Nanobody design against GSK3-beta interaction protein from Microplitis

A tryptophan, the only one in the target sequence, marked the site on GSK3-beta interaction protein from Microplitis. It lay on a helix that mixed hydrophobic and acidic side chains.

Target sequence: MIHEEKVLDENEWKIEAQAIINDVKNHVLEINISHKLPSTNNKIYLNLTTLEGFKYTIEVSSAGFSIIADQHDTITNTRTQVFETPYGLLDSISEKYRESFGNDLIDKLNNLSDS

Starting nanobody (VHH), 126 residues: QVQLQESGGGLVQAGGSLTLSCAVSGLTSSTKTMGWFRQAPGKEREFVAAIRWSDGNTYYTDSVKGRFTISRDNAKNTVFLQMNSLKPEDTAVYYCAASGSGTFLFARKARLWDYWGQGTQVTVSS

Co-folded model of the target and the binder:
């Protein structure tokens, strides 16, 4: 048993999912909470479209983040690797996410004064 | 670039109160969560409390819930931990921390926090 979580209720899952969306939205084409797949007191689903245009359904739970379909609003019987963070998931599946993050870092460094 | 400076630690009798402060400099829009961890001698660093910058929501570990309050002064970039009803088991070095993640889902994992203060000692005598 990994550990006992005093668990988020359905509304709290939606709040935390929105925080995740806000963290990554500038580095993907689309990410939002699925309106068609029911959230529960132990999981929530996100629809992701990467900068490449690939679509996915992401399951978010206390176990982490996993891709459960190659389309929006879809559950399959196949579960991929579980990622600890949404950043790790995006790093693994989206080269343009990695480039977008790297470009932001370069832009921030270019705004620093040099001596 | 974010720098964190704790203050307010000290010696206090059991049942007493203490307020820790964390001054934040270099804050950017990429800093989204502030929090407190503590480390007792011989123990791992453990999560105490967090506050989300955008909405003021808070999250506490169970052992401090109802006794500790995390808060933020938006005008001064300062985070506070008000500690009431202190117990000897609250004795620890308390660390202020900052994260670029806005979610509490992995707030308990110290290694996922980006910036740390140097710590301030809190000692609760019986």
């Amino acid at each position: 048993m990994i550990h006992e979580e005093k668990v988020l209720d359905e509304n709290e899952w939606k709040i935390e999912a929105q925080a995740i969306i806000n963290d990554v939205k500038n580095h993907v084409l689309e990410i939002n909470i699925s309106h068609k797949l029911p959230s529960t007191n132990n999981k929530i689903y996100l629809n992701l479209t990467t900068l490449e245009g690939f679509k996915y359904t992401i399951e978010v739970s206390s176990a982490g983040f996993s891709i459960i379909a190659d389309q929006h609003d879809t559950i399959t019987n196949t579960r991929t690797q579980v990622f600890e963070t949404p950043y790790g998931l995006l790093d693994s599946i989206s080269e343009k996410y990695r480039e977008s993050f790297g470009n932001d870092l370069i832009d921030k460094l270019n705004n620093l004064s040099d001596s | 670039q974010v720098q964190l400076q704790e203050s307010g630690g000290g010696l206090v009798q059991a049942g007493g109160s203490l307020t820790l402060s964390c001054a934040v400099s270099g804050l950017t829009s990429s800093t989204k969560t502030m929090g407190w961890f503590r480390q007792a001698p011989g123990k791992e660093r453990e999560f105490v409390a967090a506050i989300r910058w955008s909405d003021g929501n808070t999250y506490y570990t169970d052992s401090v819930k109802g006794r500790f309050t995390i808060s933020r002064d938006n005008a001064k970039n300062t985070v506070f931990l008000q500690m009431n009803s202190l117990k000897p088991e609250d004795t620890a070095v308390y660390y202020c921390a900052a994260s670029g993640s806005g979610t509490f889902l992995f707030a308990r994992k110290a290694r996922l926090w980006d910036y740390w203060g140097q710590g301030t000692q809190v000692t609760v005598s019986s």

All structures and outcomes here were computed predictions, and none was measured in a laboratory. Numbering is sequential along each chain, without an antibody scheme.

The starting binder relied mostly on CDR3. Its residues 101 to 105 met target Trp13, Glu16, Ile20 and Asp23, while its Phe106 covered a patch around target Phe65. Salt bridges joined binder Lys32 to target Asp23, binder Arg52 to target Glu16, and binder Lys109 and Arg111 to target Glu84. This design was the current lead at the outset.

1. Given p.Leu105Lys in CDR3, the model expected greatly diminished binding. The leucine had rested against target Trp13 and Glu16, whereas the lysine variant could not be placed reliably. A charged group was probably a poor substitute for hydrocarbon beside the tryptophan ring, even with a glutamate nearby.

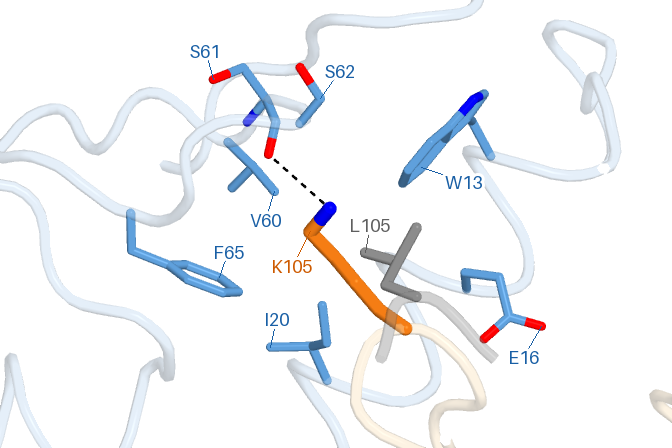
The p.Leu105Lys mutation, with the old side chain gray, the new one orange, and target residues including Trp13 and Glu16 blue. Here and below, any dashes link polar atoms that lie close in one sampled model; only those that persist from model to model count as bonds in the text.

2. The p.Leu112Phe change in CDR3 seemed to hurt predicted binding. The leucine had grazed target Glu84 and Thr85, but phenylalanine found no lasting contact. Although binder Leu27 gained target Lys108, packing was lost between binder Phe106 and target Tyr87, and between binder Lys109 and target Glu84. The ring may have unsettled its neighbors.

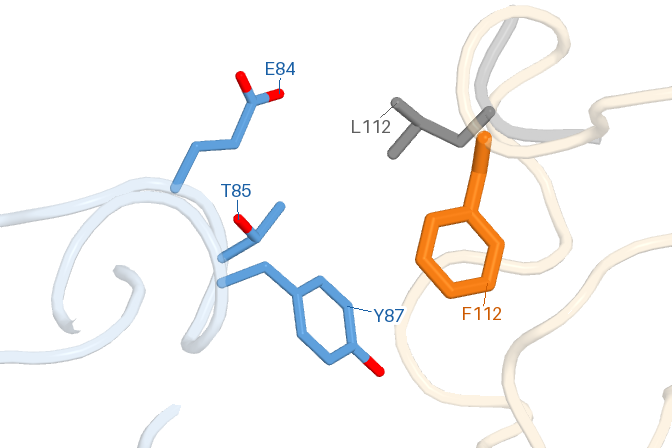
The p.Leu112Phe mutation with target Glu84, Thr85 and Tyr87.

3. The binder was altered by p.Phe104Tyr in CDR3, and its modelled grip loosened. The backbone hydrogen bond to target Glu16 survived, but packing against that residue disappeared. The added hydroxyl perhaps kept the ring from lying along the glutamate.

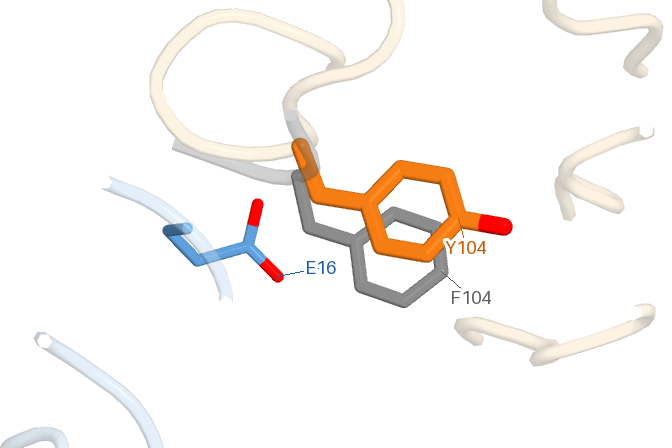
The p.Phe104Tyr mutation with target Glu16.

4. Calculations indicated that p.Phe106Glu in CDR3 strongly disfavored complex formation. Phenylalanine had covered target Phe65, Thr85, Pro86 and Tyr87, and no dependable arrangement emerged with glutamate. A carboxylate likely suited neither this largely nonpolar patch nor the adjacent target Glu84.

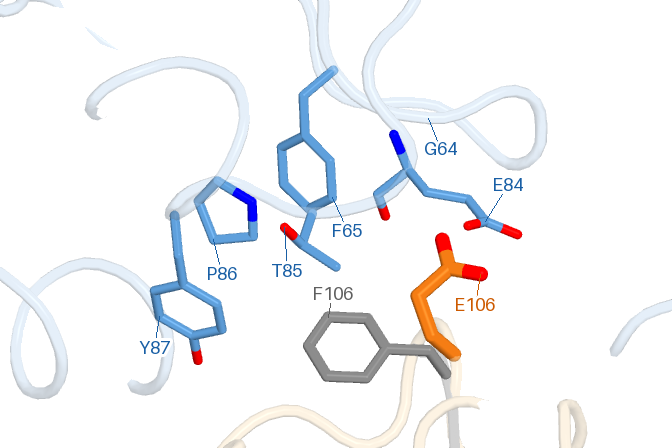
The p.Phe106Glu mutation with target Phe65 and Glu84 through Tyr87.

5. With p.Tyr59Arg in CDR2, the target was predicted to be engaged about as well as by the current lead. Tyrosine had made no consistent contact, while arginine formed a salt bridge to target Glu16. That acid already paired with binder Arg52, so another partner may have added little. Tyrosine was kept.

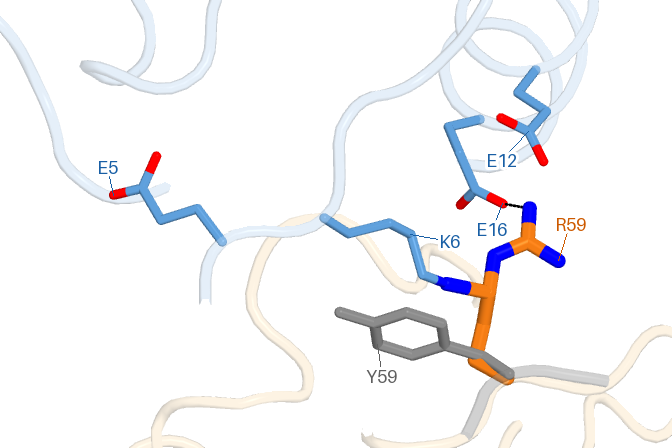
The p.Tyr59Arg mutation with target Glu5, Lys6, Glu12 and Glu16.

6. Given p.Leu105Val in CDR3, the model expected much weaker binding. Leucine's packing on target Trp13 and Glu16 gave way to an uncertain placement of the binder. Valine is hydrophobic but shorter and branched nearer the backbone. Together with the lysine result, this suggested that both reach and nonpolar character mattered.

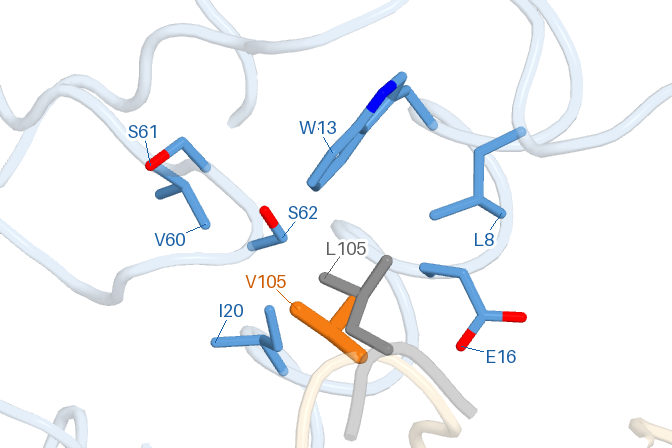
The p.Leu105Val mutation with target Leu8, Trp13, Glu16 and Ile20.

7. The p.Ser30Ile change in CDR1 appeared to help predicted binding. Serine had lacked a stable partner, whereas isoleucine brushed target Leu105 and Lys108. The binder shifted, bringing its Leu27 against target Leu109, while its Lys109 stopped packing on target Glu84. The benefit may have come from presenting more hydrophobic surface to the target's leucine-rich helix. This variant became the current lead.

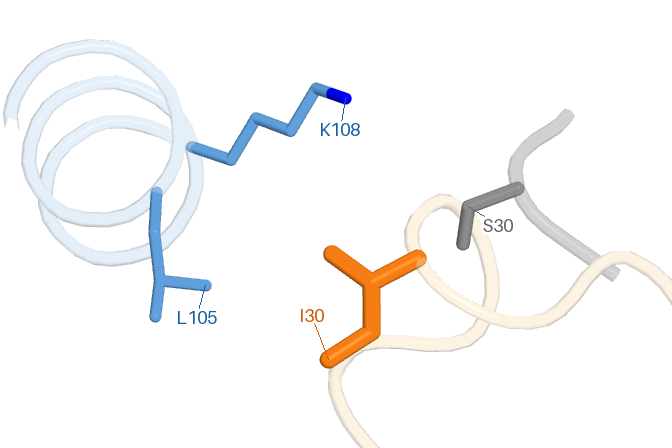
The p.Ser30Ile mutation with target Leu105 and Lys108.

8. The binder received p.Thr103Tyr in CDR3, and its computed grip loosened sharply. Threonine had hydrogen-bonded to target Glu16 and touched target Ile20. Tyrosine kept Ile20 and reached target Phe65 and Pro86, but gave up the hydrogen bond. Despite new contacts nearby, binder Ser101, Leu105 and Phe106 lost packing on target Tyr87, Glu16 and Thr85, respectively. The large ring probably crowded the loop.

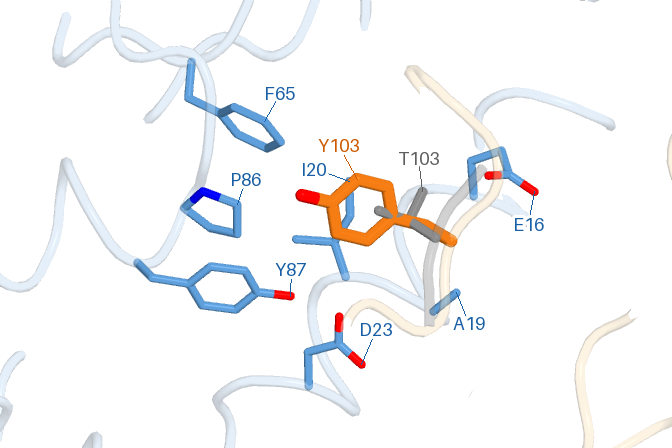
The p.Thr103Tyr mutation with target Glu16, Ile20, Phe65 and Pro86.

9. Calculations indicated that p.Leu27Gly in CDR1 was roughly neutral toward complex formation. Leucine had lain against target Lys108, Leu109 and Leu112, and glycine only skimmed the last of these. Binder Ile30 gained packing on target Lys108, which may have offset the loss. The current lead retained Leu27.

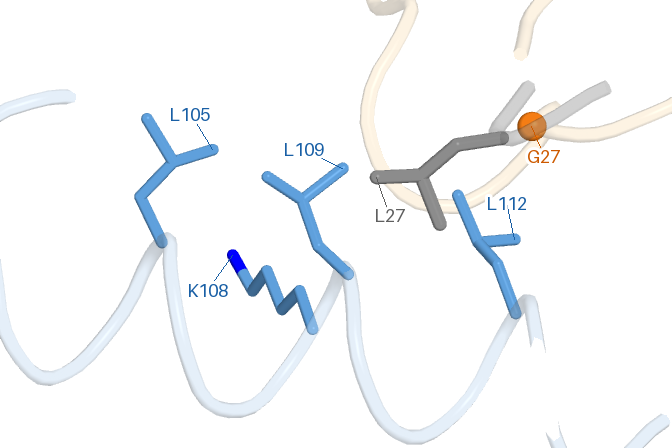
The p.Leu27Gly mutation with target Leu105, Lys108, Leu109 and Leu112.

10. With p.Arg108Phe in CDR3, the target was predicted to be engaged better than by the current lead. A salt bridge to target Glu5 was replaced by packing against the same residue. An ion pair on a loop can be worth little once the cost of shedding water is paid, though the contacts alone did not explain the gain. The mutation was carried forward alongside p.Ser30Ile.

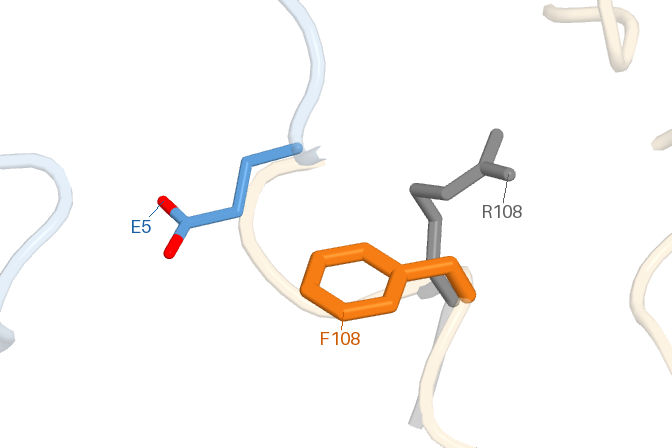
The p.Arg108Phe mutation with target Glu5.

11. Given p.Arg111Asn in CDR3, the model expected greatly reduced binding. Arginine had formed a salt bridge with target Glu84, while the shorter, neutral asparagine held no persistent contact. Unlike the pair at target Glu5, this one appeared important, presumably requiring charge, length or both.

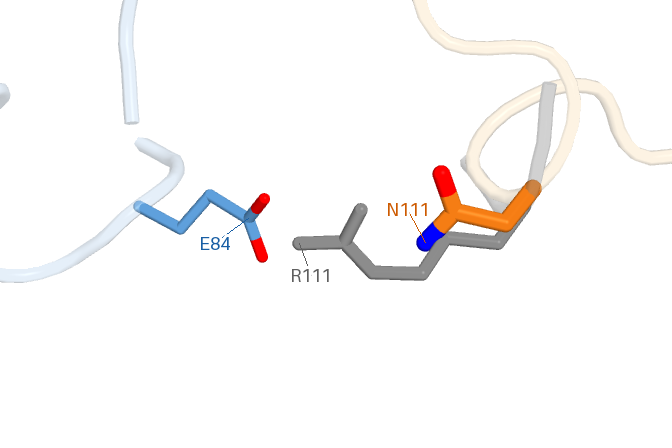
The p.Arg111Asn mutation with target Glu84.

12. The p.Gly102Gln change in CDR3 seemed to hurt predicted binding badly. Glutamine preserved glycine's backbone hydrogen bond to target Asp23, added a side-chain bond to it, and packed against target Ala19 and Asp23. However, the binder moved: its Lys32 lost the salt bridge to Asp23, and its Ser101 left target Tyr87 for Asp23. Making room for a side chain apparently cost more than the new contacts returned.

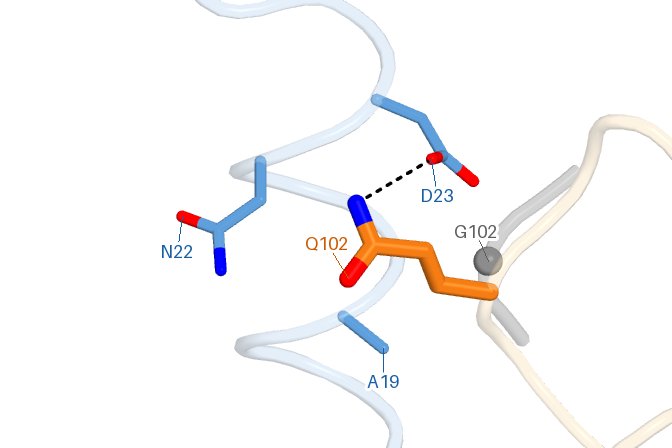
The p.Gly102Gln mutation with target Ala19, Asn22 and Asp23.

13. The binder was altered by p.Phe106Gly in CDR3, and its modelled hold became far weaker. Glycine maintained none of the ring's contacts with target Phe65, Thr85, Pro86 and Tyr87, and binder Asp62 came near the like-charged target Glu4. With both glycine and glutamate faring poorly, loss of the ring's packing was the likely common cause.

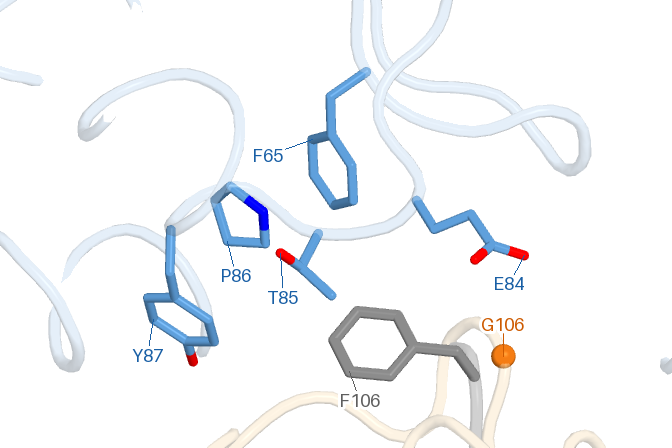
The p.Phe106Gly mutation with target Phe65, Thr85, Pro86 and Tyr87.

14. Calculations indicated that p.Gly102Val in CDR3 disfavored complex formation. Valine pressed against target Ala19, Ile20 and Asp23, and the backbone hydrogen bond switched from Asp23 to target Tyr87. As the binder shifted, its Ser101 lost the bond to Tyr87, and its Phe106 traded target Thr85 and Pro86 for Ser62 and Gly64. Even a modest side chain seemed to displace the loop.

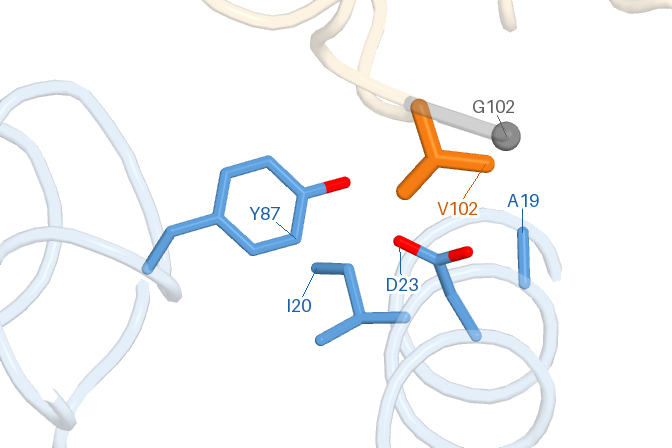
The p.Gly102Val mutation with target Ala19, Ile20, Asp23 and Tyr87.

15. With p.Gly102Tyr in CDR3, predicted engagement was far worse than with the current lead. Glycine had bonded through its backbone to target Asp23, but tyrosine yielded no trustworthy complex. The substitutions here together suggested a tight space against the helix, with valine less disruptive than the longer glutamine and tyrosine.

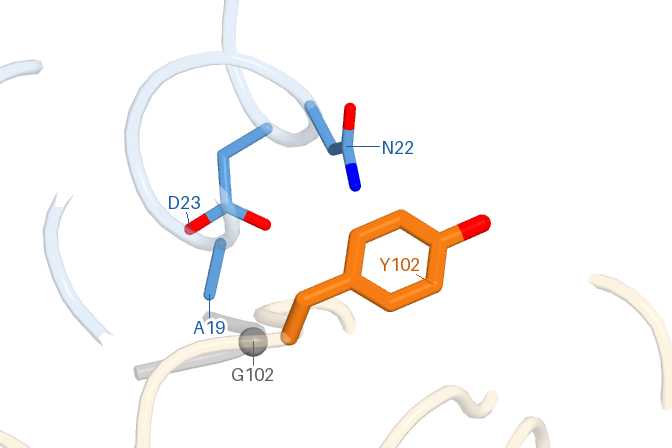
The p.Gly102Tyr mutation with target Ala19, Asn22 and Asp23.

16. Given p.Phe104Trp in CDR3, the model expected severely diminished binding. Phenylalanine had offered target Glu16 both packing and a backbone hydrogen bond, whereas the tryptophan variant had no well-defined position on the target. Alongside the milder setback with tyrosine, this pointed to a limit on ring size.

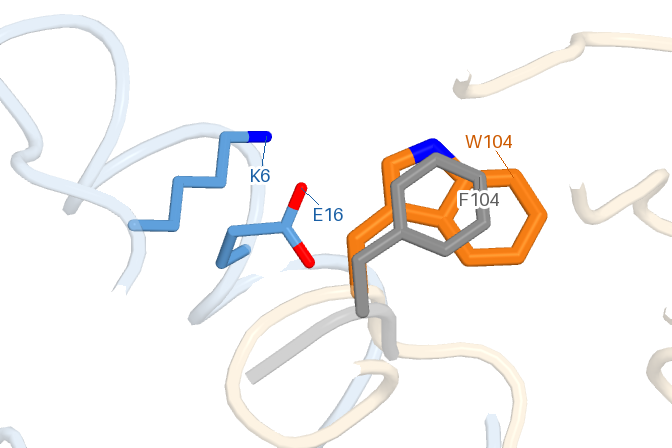
The p.Phe104Trp mutation with target Lys6 and Glu16.

The best design overall was p.Ser30Ile/p.Arg108Phe. It was predicted to bind far better than the starting nanobody, and its interface was modelled with confidence.

Final sequence: QVQLQESGGGLVQAGGSLTLSCAVSGLTSITKTMGWFRQAPGKEREFVAAIRWSDGNTYYTDSVKGRFTISRDNAKNTVFLQMNSLKPEDTAVYYCAASGSGTFLFAFKARLWDYWGQGTQVTVSS

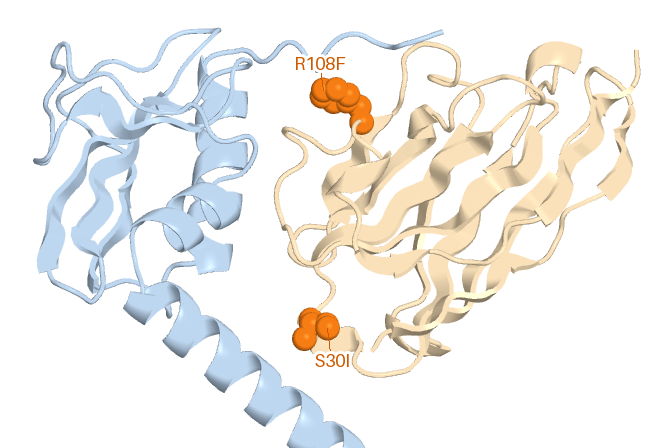
The whole final complex, with the target pale blue, the binder pale orange, and the p.Ser30Ile/p.Arg108Phe side chains as orange spheres.

The predictions favored a closely fitted CDR3 core. Along the target's tryptophan-bearing helix, that meant binder Gly102 with no side chain at target Asp23, a small hydrogen-bonding Thr103 at target Glu16 and Ile20, an unsubstituted Phe104 ring on target Glu16, and a full-length hydrophobic Leu105 on target Trp13. They also favored aromatic Phe106 over the patch around target Phe65 and a long, positive Arg111 opposite target Glu84. Binder Lys32, Arg52, Ser101 and Lys109 supplied further polar contacts but were never varied. The gains came outside this core, from nonpolar side chains at binder positions 30 and 108, while positions 27 and 59 each tolerated the mutation tried. The predictions argued against enlarging binder residues 102 to 104 or 112, shortening or charging 105 and 106, and removing the charge at 111. Added contacts did not pay when they displaced those of the core.